# Walking a nanobody across a flavodoxin-like domain, one substitution at a time

The target is a flavodoxin-like domain-containing protein, from a fold family best known for binding flavin cofactors. The chain shown may be only one domain of it.

Target sequence: MKTLVVFYSRSGNTKKIAEDISNKMKCDIEEIIDTKSRKGIIGWLRSGSDARARRLTEIQKVKYDPNKYDLIVIGTPVWAGLMAPAVRTYINQNKNNFKNVAFFCTCGNSPGDIKTFADMEDYIGITPLSKLSITTKELKTNYEDKIKSFIKGLK

The binder is a nanobody, a single antibody domain that grips mainly through three loops, CDR1 to CDR3. Its residues are numbered sequentially along the chain, not by an antibody scheme.

Starting binder sequence: QVQLVESGGGLVQAGGSLRLSCAASGSISSINIMGWYRQAPGKQRELVAVISNRGITDYADSVEGRSTISSDNAKNTVYLQLSSLKPEDTAVYYCNAVRVLSFRAGIIRSYWGQGTQVTVSS

Computed backbone of the complex, before any changes:
């Protein structure tokens, strides 16, 4: 399947996983750029509030058209148990242009990944082929086997 | 059980200055972030400035360079100094205290003061 990995990352954690997936799959990758500042204490507070309210944001025009791909792999950090506003905005702008999807997320120690994946599936209206959750602890230790299992699930 | 009492609001001429105060009492030992929001008529409440329990500060773009947030731990009081005031700074200013239940999950508990009116005349 012709594949695009698309992701949003505030701190670089989700970016690291997105890059590892795209390198292993030898596929295209695109970062969603949120034009609203998410830096600092105020950025952190606004990010939590926006995610809880399921708000959209403004994102930069994307380079790749998802309509030209068989599989879109969508990555998000978990914010307040939900997807980041930038990811929600990307899905909203491309609602009718997805064929197959897969999801990944980066999260803390909280079990927010199940709720986030449910939010994404409900919003996009397509059952994902595979799901991957990487915790902050796993980022610091080892996540190779989880990525391999995720990629196997795409077949 | 956190009480926040604002003071220092009022009427001021454009280009003037005000110092807002927020005295905190009650179960305050677990408060991680204190700060100020404001709400102008017909607008949503917005963040102005915050200070963490470690003294780290952050400012909204709209007031950067024209405001200073500080704390007096002995008095459990947070101050917002506003300078070079403009008519668009007219709003009710609210003190806010945040207890963070989970930093990673973004789960918080907020406490609010009653607000103090700031009116900037042209």
């Amino acid at each position: 399947m012709k594949t695009l990995v698309v992701f949003y990352s505030r701190s670089g954690n989700t970016k690291k996983i997105a890059e590892d997936i795209s390198n292993k799959m030898k596929c295209d990758i695109e970062e969603i750029i949120d034009t609203k500042s998410r830096k600092g204490i105020i950025g952190w507070l606004r990010s939590g509030s926006d995610a809880r309210a399921r708000r959209l944001t403004e994102i930069q025009k994307v380079k790749y058209d998802p309509n030209k791909y068989d599989l879109i792999v969508i990555g998000t950090p978990v914010w307040a148990g939900l997807m980041a506003p930038a990811v929600r905005t990307y899905i909203n702008q491309n609602k009718n242009n997805f064929k197959n999807v897969a999801f990944f997320c980066t999260c803390g120690n909280s079990p927010g990944d199940i709720k986030t994946f449910a939010d994404m599936e409900d919003y996009i209206g397509i059952t994902p082929l595979s799901k991957l959750s990487i915790t902050t602890k796993e980022l610091k230790t080892n996540y190779e086997d989880k990525i391999k299992s995720f990629i196997k699930g795409l077949k | 059980q956190v009480q926040l009492v604002e003071s220092g609001g009022g009427l001021v001429q454009a280009g003037g200055s005000l110092r807002l105060s927020c005295a905190a009492s009650g179960s305050i030992s677990s408060i991680n972030i204190m700060g100020w929001y404001r709400q102008a008529p017909g607008k949503q409440r917005e963040l102005v400035a915050v200070i963490s329990n470690r003294g780290i500060t952050d400012y909204a773009d709209s007031v950067e360079g024209r405001s200073t947030i500080s704390s007096d731990n002995a008095k459990n009081t947070v101050y917002l100094q506003l300078s070079s005031l403009k008519p668009e700074d007219t709003a009710v200013y609210y003190c806010n205290a945040v207890r963070v239940l989970s930093f990673r999950a973004g789960i918080i508990r907020s406490y609010w003061g009653q607000g103090t009116q700031v009116t900037v005349s042209s």

The site centres on a target helix carrying Ile41, Ile42, Trp44 and Leu45, a greasy surface with exposed backbone at one end. Arg52 lies on a helix too, while Ala80 and Gly108 sit on nearby loops. In the starting design, CDR1 and CDR2 covered the isoleucines, and CDR3 reached Trp44 and the loops. All the structures and binding effects described here are computed; they are plausible, but nobody has measured them.

Each step tested a substitution on the running best, meaning the best design up to that point.

## 1. A105D

Ala105 sat in CDR3, where its backbone hydrogen-bonded to the backbone of the target's Ala80. Its small methyl side chain added little. The substitution put a charged, hydrogen-bonding side chain there.

Tried A105D; binding to the target rose, per the model, and the design became the running best. Asp105 kept the backbone pairing with Ala80, and its side chain gained a hydrogen bond to the backbone of Gly108. That added polar contact probably explains the gain.

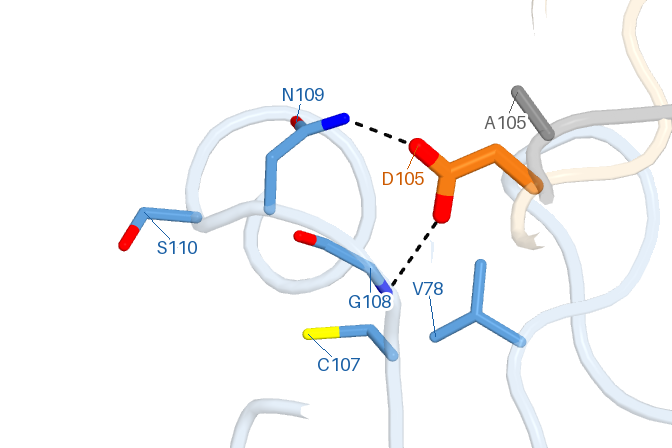
Close-up of A105D, with the old side chain in gray, the new one in orange and target residues including Val78, Cys107 and Gly108 in blue. These views use one predicted model apiece and draw its polar contacts as dashes; some don't hold up in repeat predictions, and the text doesn't count them.

## 2. S52N

Ser52, in CDR2, only grazed the target's Ile41. Asparagine is also polar and uncharged, but larger.

Binding to the target under S52N was preserved, by prediction, and the running best stayed as it was. Asn52 now rested against Ile41, and the binder's Leu47 picked up a contact with the target's Arg46. The extra contact brought no predicted benefit, perhaps because a polar side chain gains little against a greasy isoleucine.

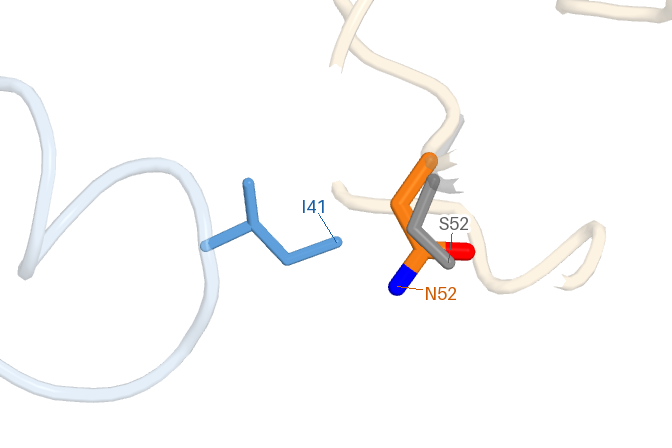
Close-up of S52N beside the target's Ile41.

## 3. I56L

Ile56, also in CDR2, packed against the target's Ile41. Leucine has the same size and greasiness but a different branching pattern.

The model's best guess was that I56L left binding about unchanged, so the running best was kept. Leu56 made only slight contact with Ile41, while the neighbouring Asp58 moved into contact with that same residue. One contact may have made up for the other.

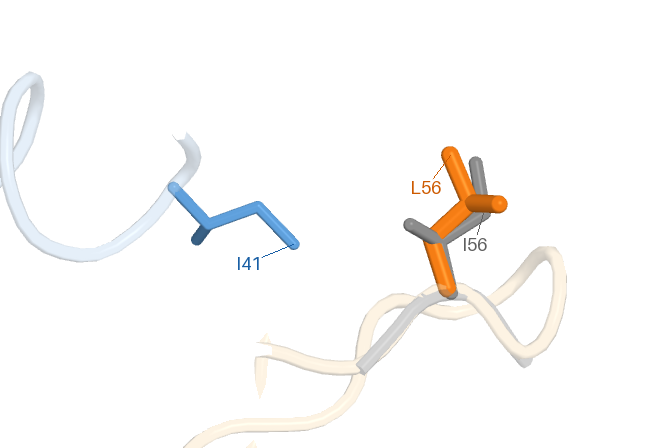
Close-up of I56L beside the target's Ile41.

## 4. V50I

Val50, in CDR2, packed on both Ile41 and Ile42 of the target. Isoleucine is equally hydrophobic and just one carbon larger.

V50I was evaluated for its effect on binding to the target, and the predicted call was strongly unfavorable. The running best did not change. The model could not settle on a reliable placement for this variant, so there are no new contacts to read. Since greasiness was retained, the likelier culprit is size: this spot may have no room for a bulkier side chain.

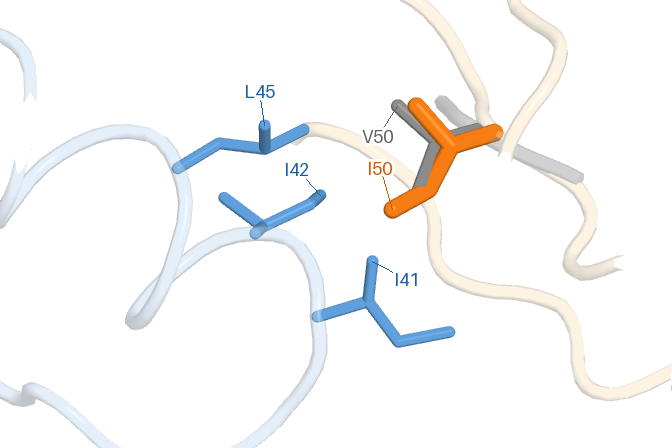
Close-up of V50I with the target's Ile41, Ile42 and Leu45.

## 5. D58N

Asp58, in CDR2, used its side chain to hydrogen-bond to the backbone of the target's Ile41 and Ile42, and it also packed on Ile42. Asparagine is nearly the same size and still polar, but it has no negative charge.

Change: D58N. Predicted effect on the binder's hold on the target: much looser. The running best stood. Again the model gave no trustworthy pose, so the fate of those hydrogen bonds is unknown. With size and polarity so similar, the lost charge is the natural suspect.

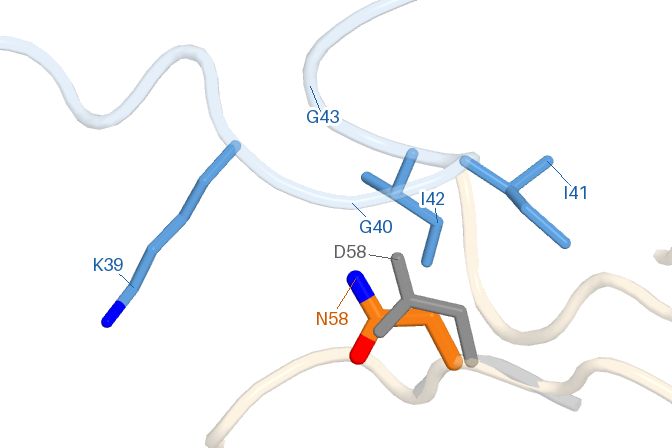
Close-up of D58N, laid onto the earlier design's pose, with target residues including Lys39, Ile41 and Ile42.

## 6. G106I

Gly106, in CDR3, gave a backbone hydrogen bond to the target's Arg52. Having no side chain, it offered nothing else to the surface around it. Isoleucine brought a sizeable hydrophobic group.

Tried G106I; binding to the target rose sharply, per the model, and this became the running best, with Asp105 still in place. Ile106 kept the backbone bond to Arg52 and packed on Trp44, Ser47, Gly48 and Trp79. Elsewhere, the binder's Ile33 reached Trp44, Asp105 packed on Cys107, and Arg104 gained a hydrogen bond to Ser11 while losing its contact with Thr136. The likely reason is the new hydrophobic contact, especially with the two tryptophans.

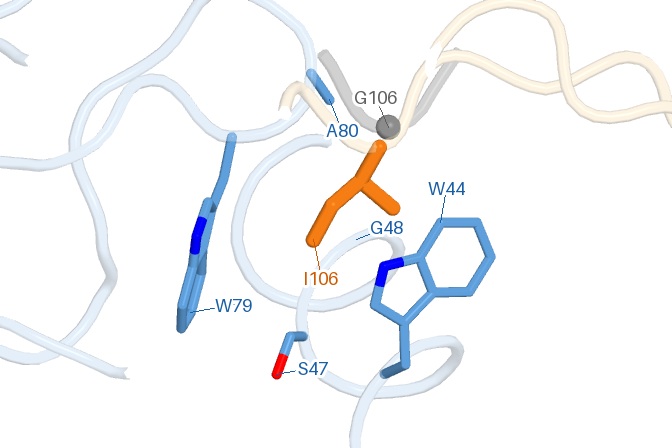
Close-up of G106I with the target's Trp44, Ser47, Gly48, Trp79 and Ala80.

## 7. D58R

This step returned to Asp58, whose side chain still hydrogen-bonded to the backbone of Ile41 and Ile42 in the new running best. Arginine is much longer and reverses the charge.

Binding to the target under D58R was badly impaired, by prediction, and the running best was retained. No dependable pose emerged, so the contacts cannot say what went wrong. Loss of the negative charge is a reasonable inference, with arginine's bulk a possible further problem.

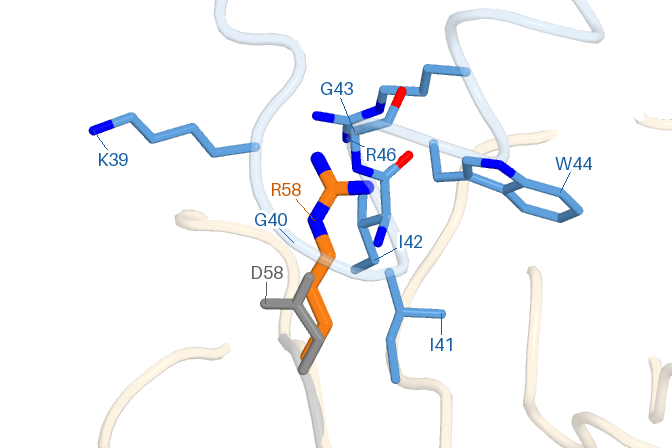
Close-up of D58R, laid onto the earlier design's pose, with target residues including Ile41, Ile42, Trp44 and Arg46.

## 8. D58I

The same aspartate, with the same hydrogen bonds and its packing on Ile42, was next replaced by isoleucine. That side chain is hydrophobic and cannot hydrogen-bond, though it might seem suited to greasy neighbours.

The model's best guess was that D58I weakened binding severely. The running best was unchanged. Here too the predicted placement was unreliable. Greasiness evidently did not substitute for what aspartate supplied, which fits a need for its negative charge.

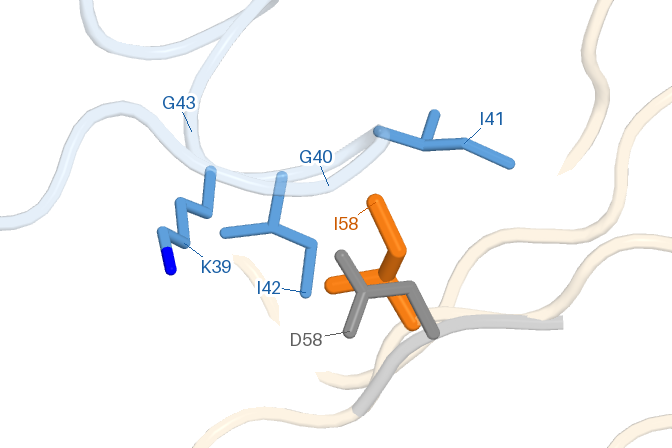
Close-up of D58I, laid onto the earlier design's pose, with target residues including Gly40, Ile41 and Ile42.

## 9. I33S

Ile33, in CDR1, packed on the target's Ile41 and Trp44. Serine is smaller and polar.

I33S was evaluated for its effect on binding to the target, and the predicted call was unfavorable. The running best remained in place. Ser33 held no steady contact with the target, and Arg104 lost both its hydrogen bond to Ser11 and its packing on Cys107. The likely cause is the loss of a hydrophobic side chain between two hydrophobic target residues.

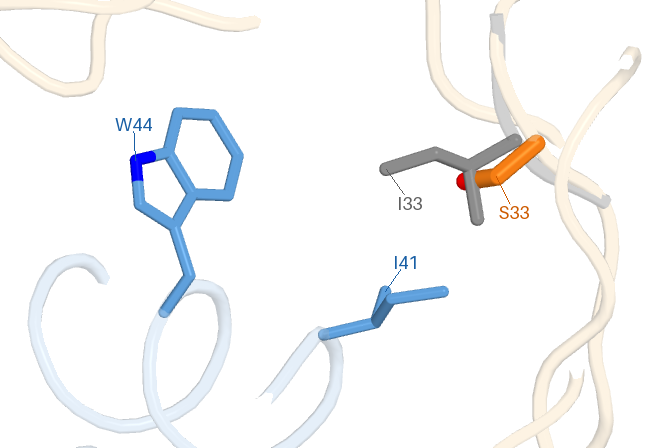
Close-up of I33S with the target's Ile41 and Trp44.

## 10. V100T

Val100, in CDR3, packed on the target's Trp44. Threonine is close to valine in size but carries a hydroxyl group.

Change: V100T. Predicted effect on the binder's hold on the target: neither tighter nor looser. The running best carried on. Thr100 still packed on Trp44, though Arg104 lost its contact with Cys107. Similar size probably let threonine fill the same place.

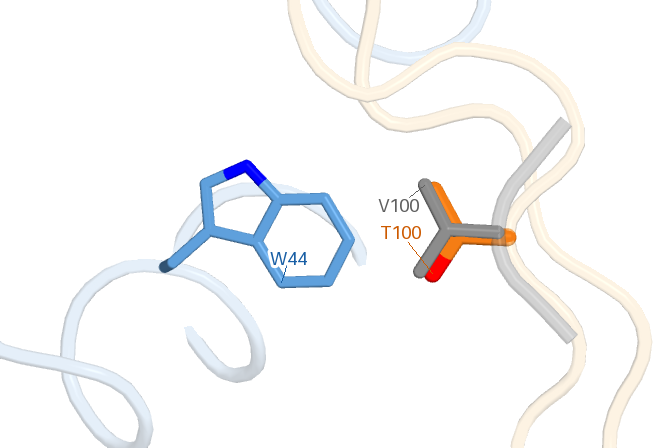
Close-up of V100T beside the target's Trp44.

## 11. I106Y

Ile106 packed on Trp44, Ser47, Gly48 and Trp79, with its backbone bonded to Arg52. Tyrosine is larger and aromatic, and it has a hydroxyl group.

Tried I106Y; binding to the target held steady, per the model, and the running best was not replaced. Tyr106 kept all of those contacts and added a hydrogen bond to the target's Arg10, while the binder's Ile33 lost its contact with Trp44. The gain and the loss may have roughly cancelled.

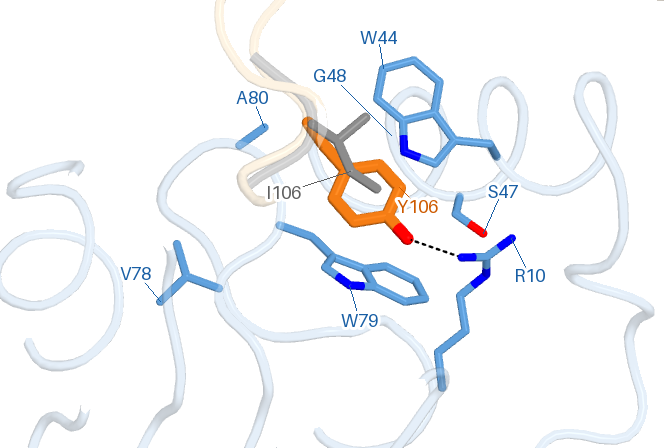
Close-up of I106Y with target residues including Arg10, Trp44, Ser47 and Trp79.

## 12. I108V

Ile108, in CDR3, packed on the target's Trp44 and Arg52. Valine is slightly smaller and just as hydrophobic.

Binding to the target under I108V was preserved, by prediction, leaving the running best as before. Val108 stayed on Trp44 but no longer reached Arg52, and Arg104 lost its packing on Cys107. The retained hydrophobic contact with Trp44 may have been enough.

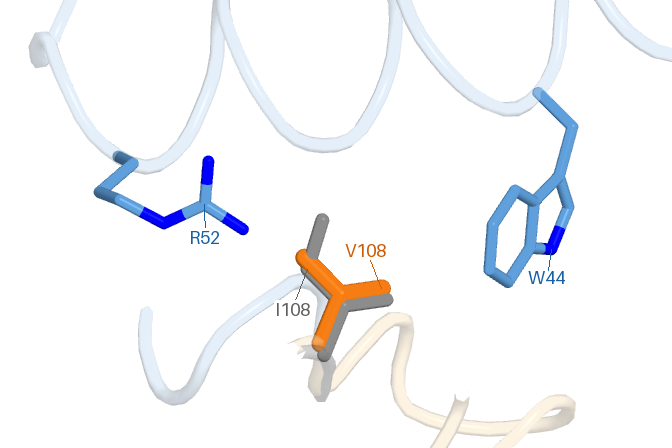
Close-up of I108V with the target's Trp44 and Arg52.

## 13. Y59L

Tyr59, in CDR2, made only marginal contact with the target's Ile42. Leucine removed the aromatic ring and the hydroxyl group.

The model's best guess was that Y59L left binding about unchanged, and the running best held. Leu59 touched Ile42 just as lightly, and Arg104 lost its contact with Cys107. A side chain at the edge of the interface probably has little influence.

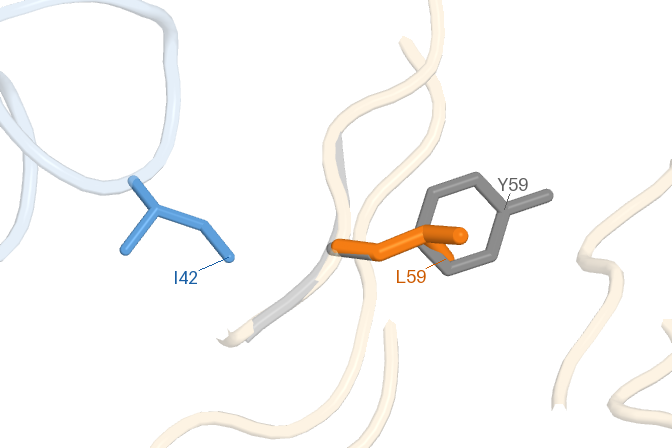
Close-up of Y59L beside the target's Ile42.

## 14. R104N

Arg104, in CDR3, hydrogen-bonded to the target's Ser11 and packed on Cys107 and Gly108. Asparagine is shorter and uncharged.

R104N was evaluated for its effect on binding to the target, and the predicted call was neutral. The running best stayed put. Asn104 kept its packing on Gly108 and formed a hydrogen bond to Thr136 in place of the one to Ser11. This exchange of polar partners may explain why the positive charge was not missed.

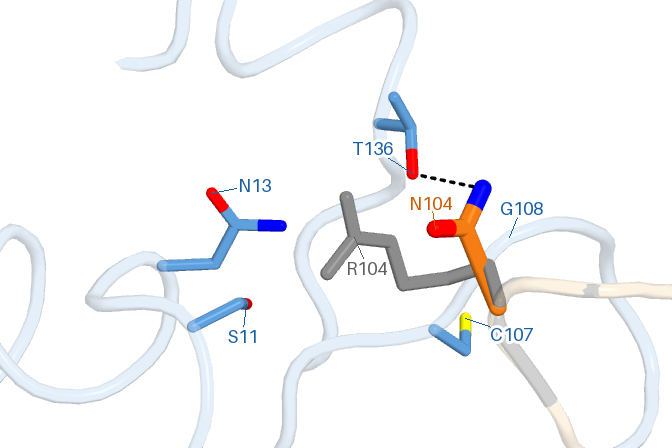
Close-up of R104N with target residues including Ser11, Cys107, Gly108 and Thr136.

## 15. I106L

Ile106 came up again, with its packing on Trp44, Ser47, Gly48 and Trp79 and its backbone bond to Arg52. Leucine matches it in size and greasiness.

Change: I106L. Predicted effect on the binder's hold on the target: neither tighter nor looser. The running best was kept. Leu106 preserved every one of those contacts, although Ile33 lost Trp44 and Arg104 lost Cys107. Equal hydrophobic bulk is the probable reason the two side chains were interchangeable.

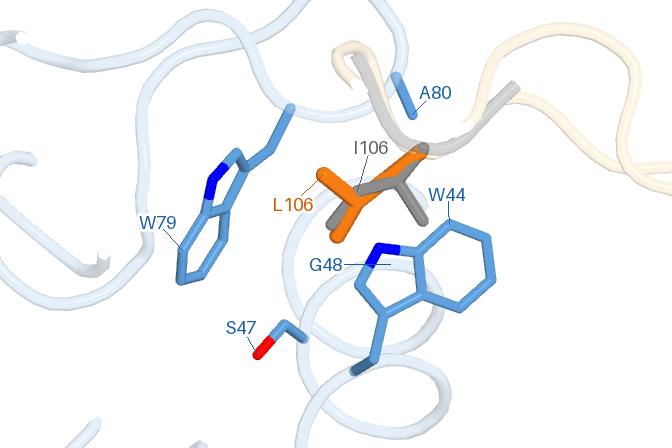
Close-up of I106L with the target's Trp44, Ser47, Gly48, Trp79 and Ala80.

## 16. Y59G

Tyr59, still only grazing Ile42, was this time replaced by glycine, which removed the side chain altogether.

Tried Y59G; binding to the target held steady, per the model, and the running best was unchanged. Gly59 kept the same faint contact with Ile42. As with leucine, the likely reason is that this position contributes little.

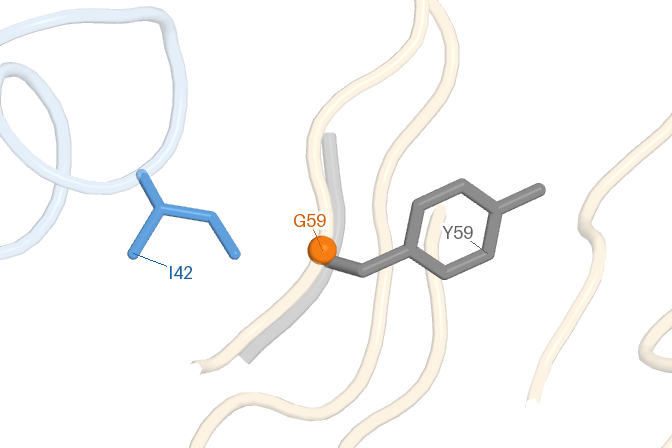
Close-up of Y59G beside the target's Ile42.

## The final design

The overall best was the starting nanobody with A105D + G106I, predicted to bind far better than the start.

Final binder sequence: QVQLVESGGGLVQAGGSLRLSCAASGSISSINIMGWYRQAPGKQRELVAVISNRGITDYADSVEGRSTISSDNAKNTVYLQLSSLKPEDTAVYYCNAVRVLSFRDIIIRSYWGQGTQVTVSS

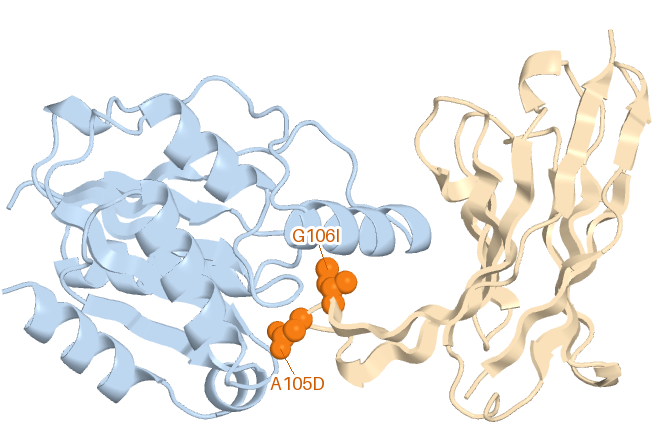
The whole final complex, with the target in pale blue, the binder in pale orange and the side chains that differ from the start shown as orange spheres.

## What this target wants from a binder

The predictions favor a hydrophobic face against the target's Ile41, Ile42 and Trp44, bordered by well-placed polar contacts.

The largest gain came at position 106, where a sizeable hydrophobic or aromatic side chain can cover Trp44 and Trp79. Isoleucine, leucine and tyrosine were predicted to do about equally well there, and glycine far worse. Position 33 also favors a hydrophobic residue, since serine lost ground. Position 50 favors valine, and even one extra carbon was predicted to be costly.

Position 58 favors aspartate: asparagine, arginine and isoleucine all fared far worse. Its negative charge is the simplest shared explanation, but without reliable poses that remains an inference. At position 105, aspartate was favored over alanine, probably for its reach to the backbone of Gly108.

Other positions looked more forgiving. Isoleucine or leucine served at 56, valine or threonine at 100, isoleucine or valine at 108, and arginine or asparagine at 104. Positions 52 and 59 tolerated every change tried. Leu47 and Phe103 also touch the target, but they were never varied, so their importance is untested.

What to avoid, on these predictions, is replacing Asp58, enlarging Val50, putting a small polar residue at 33, or leaving 106 without a side chain. New contacts alone are also a poor guide: S52N and I106Y both gained some without any predicted improvement.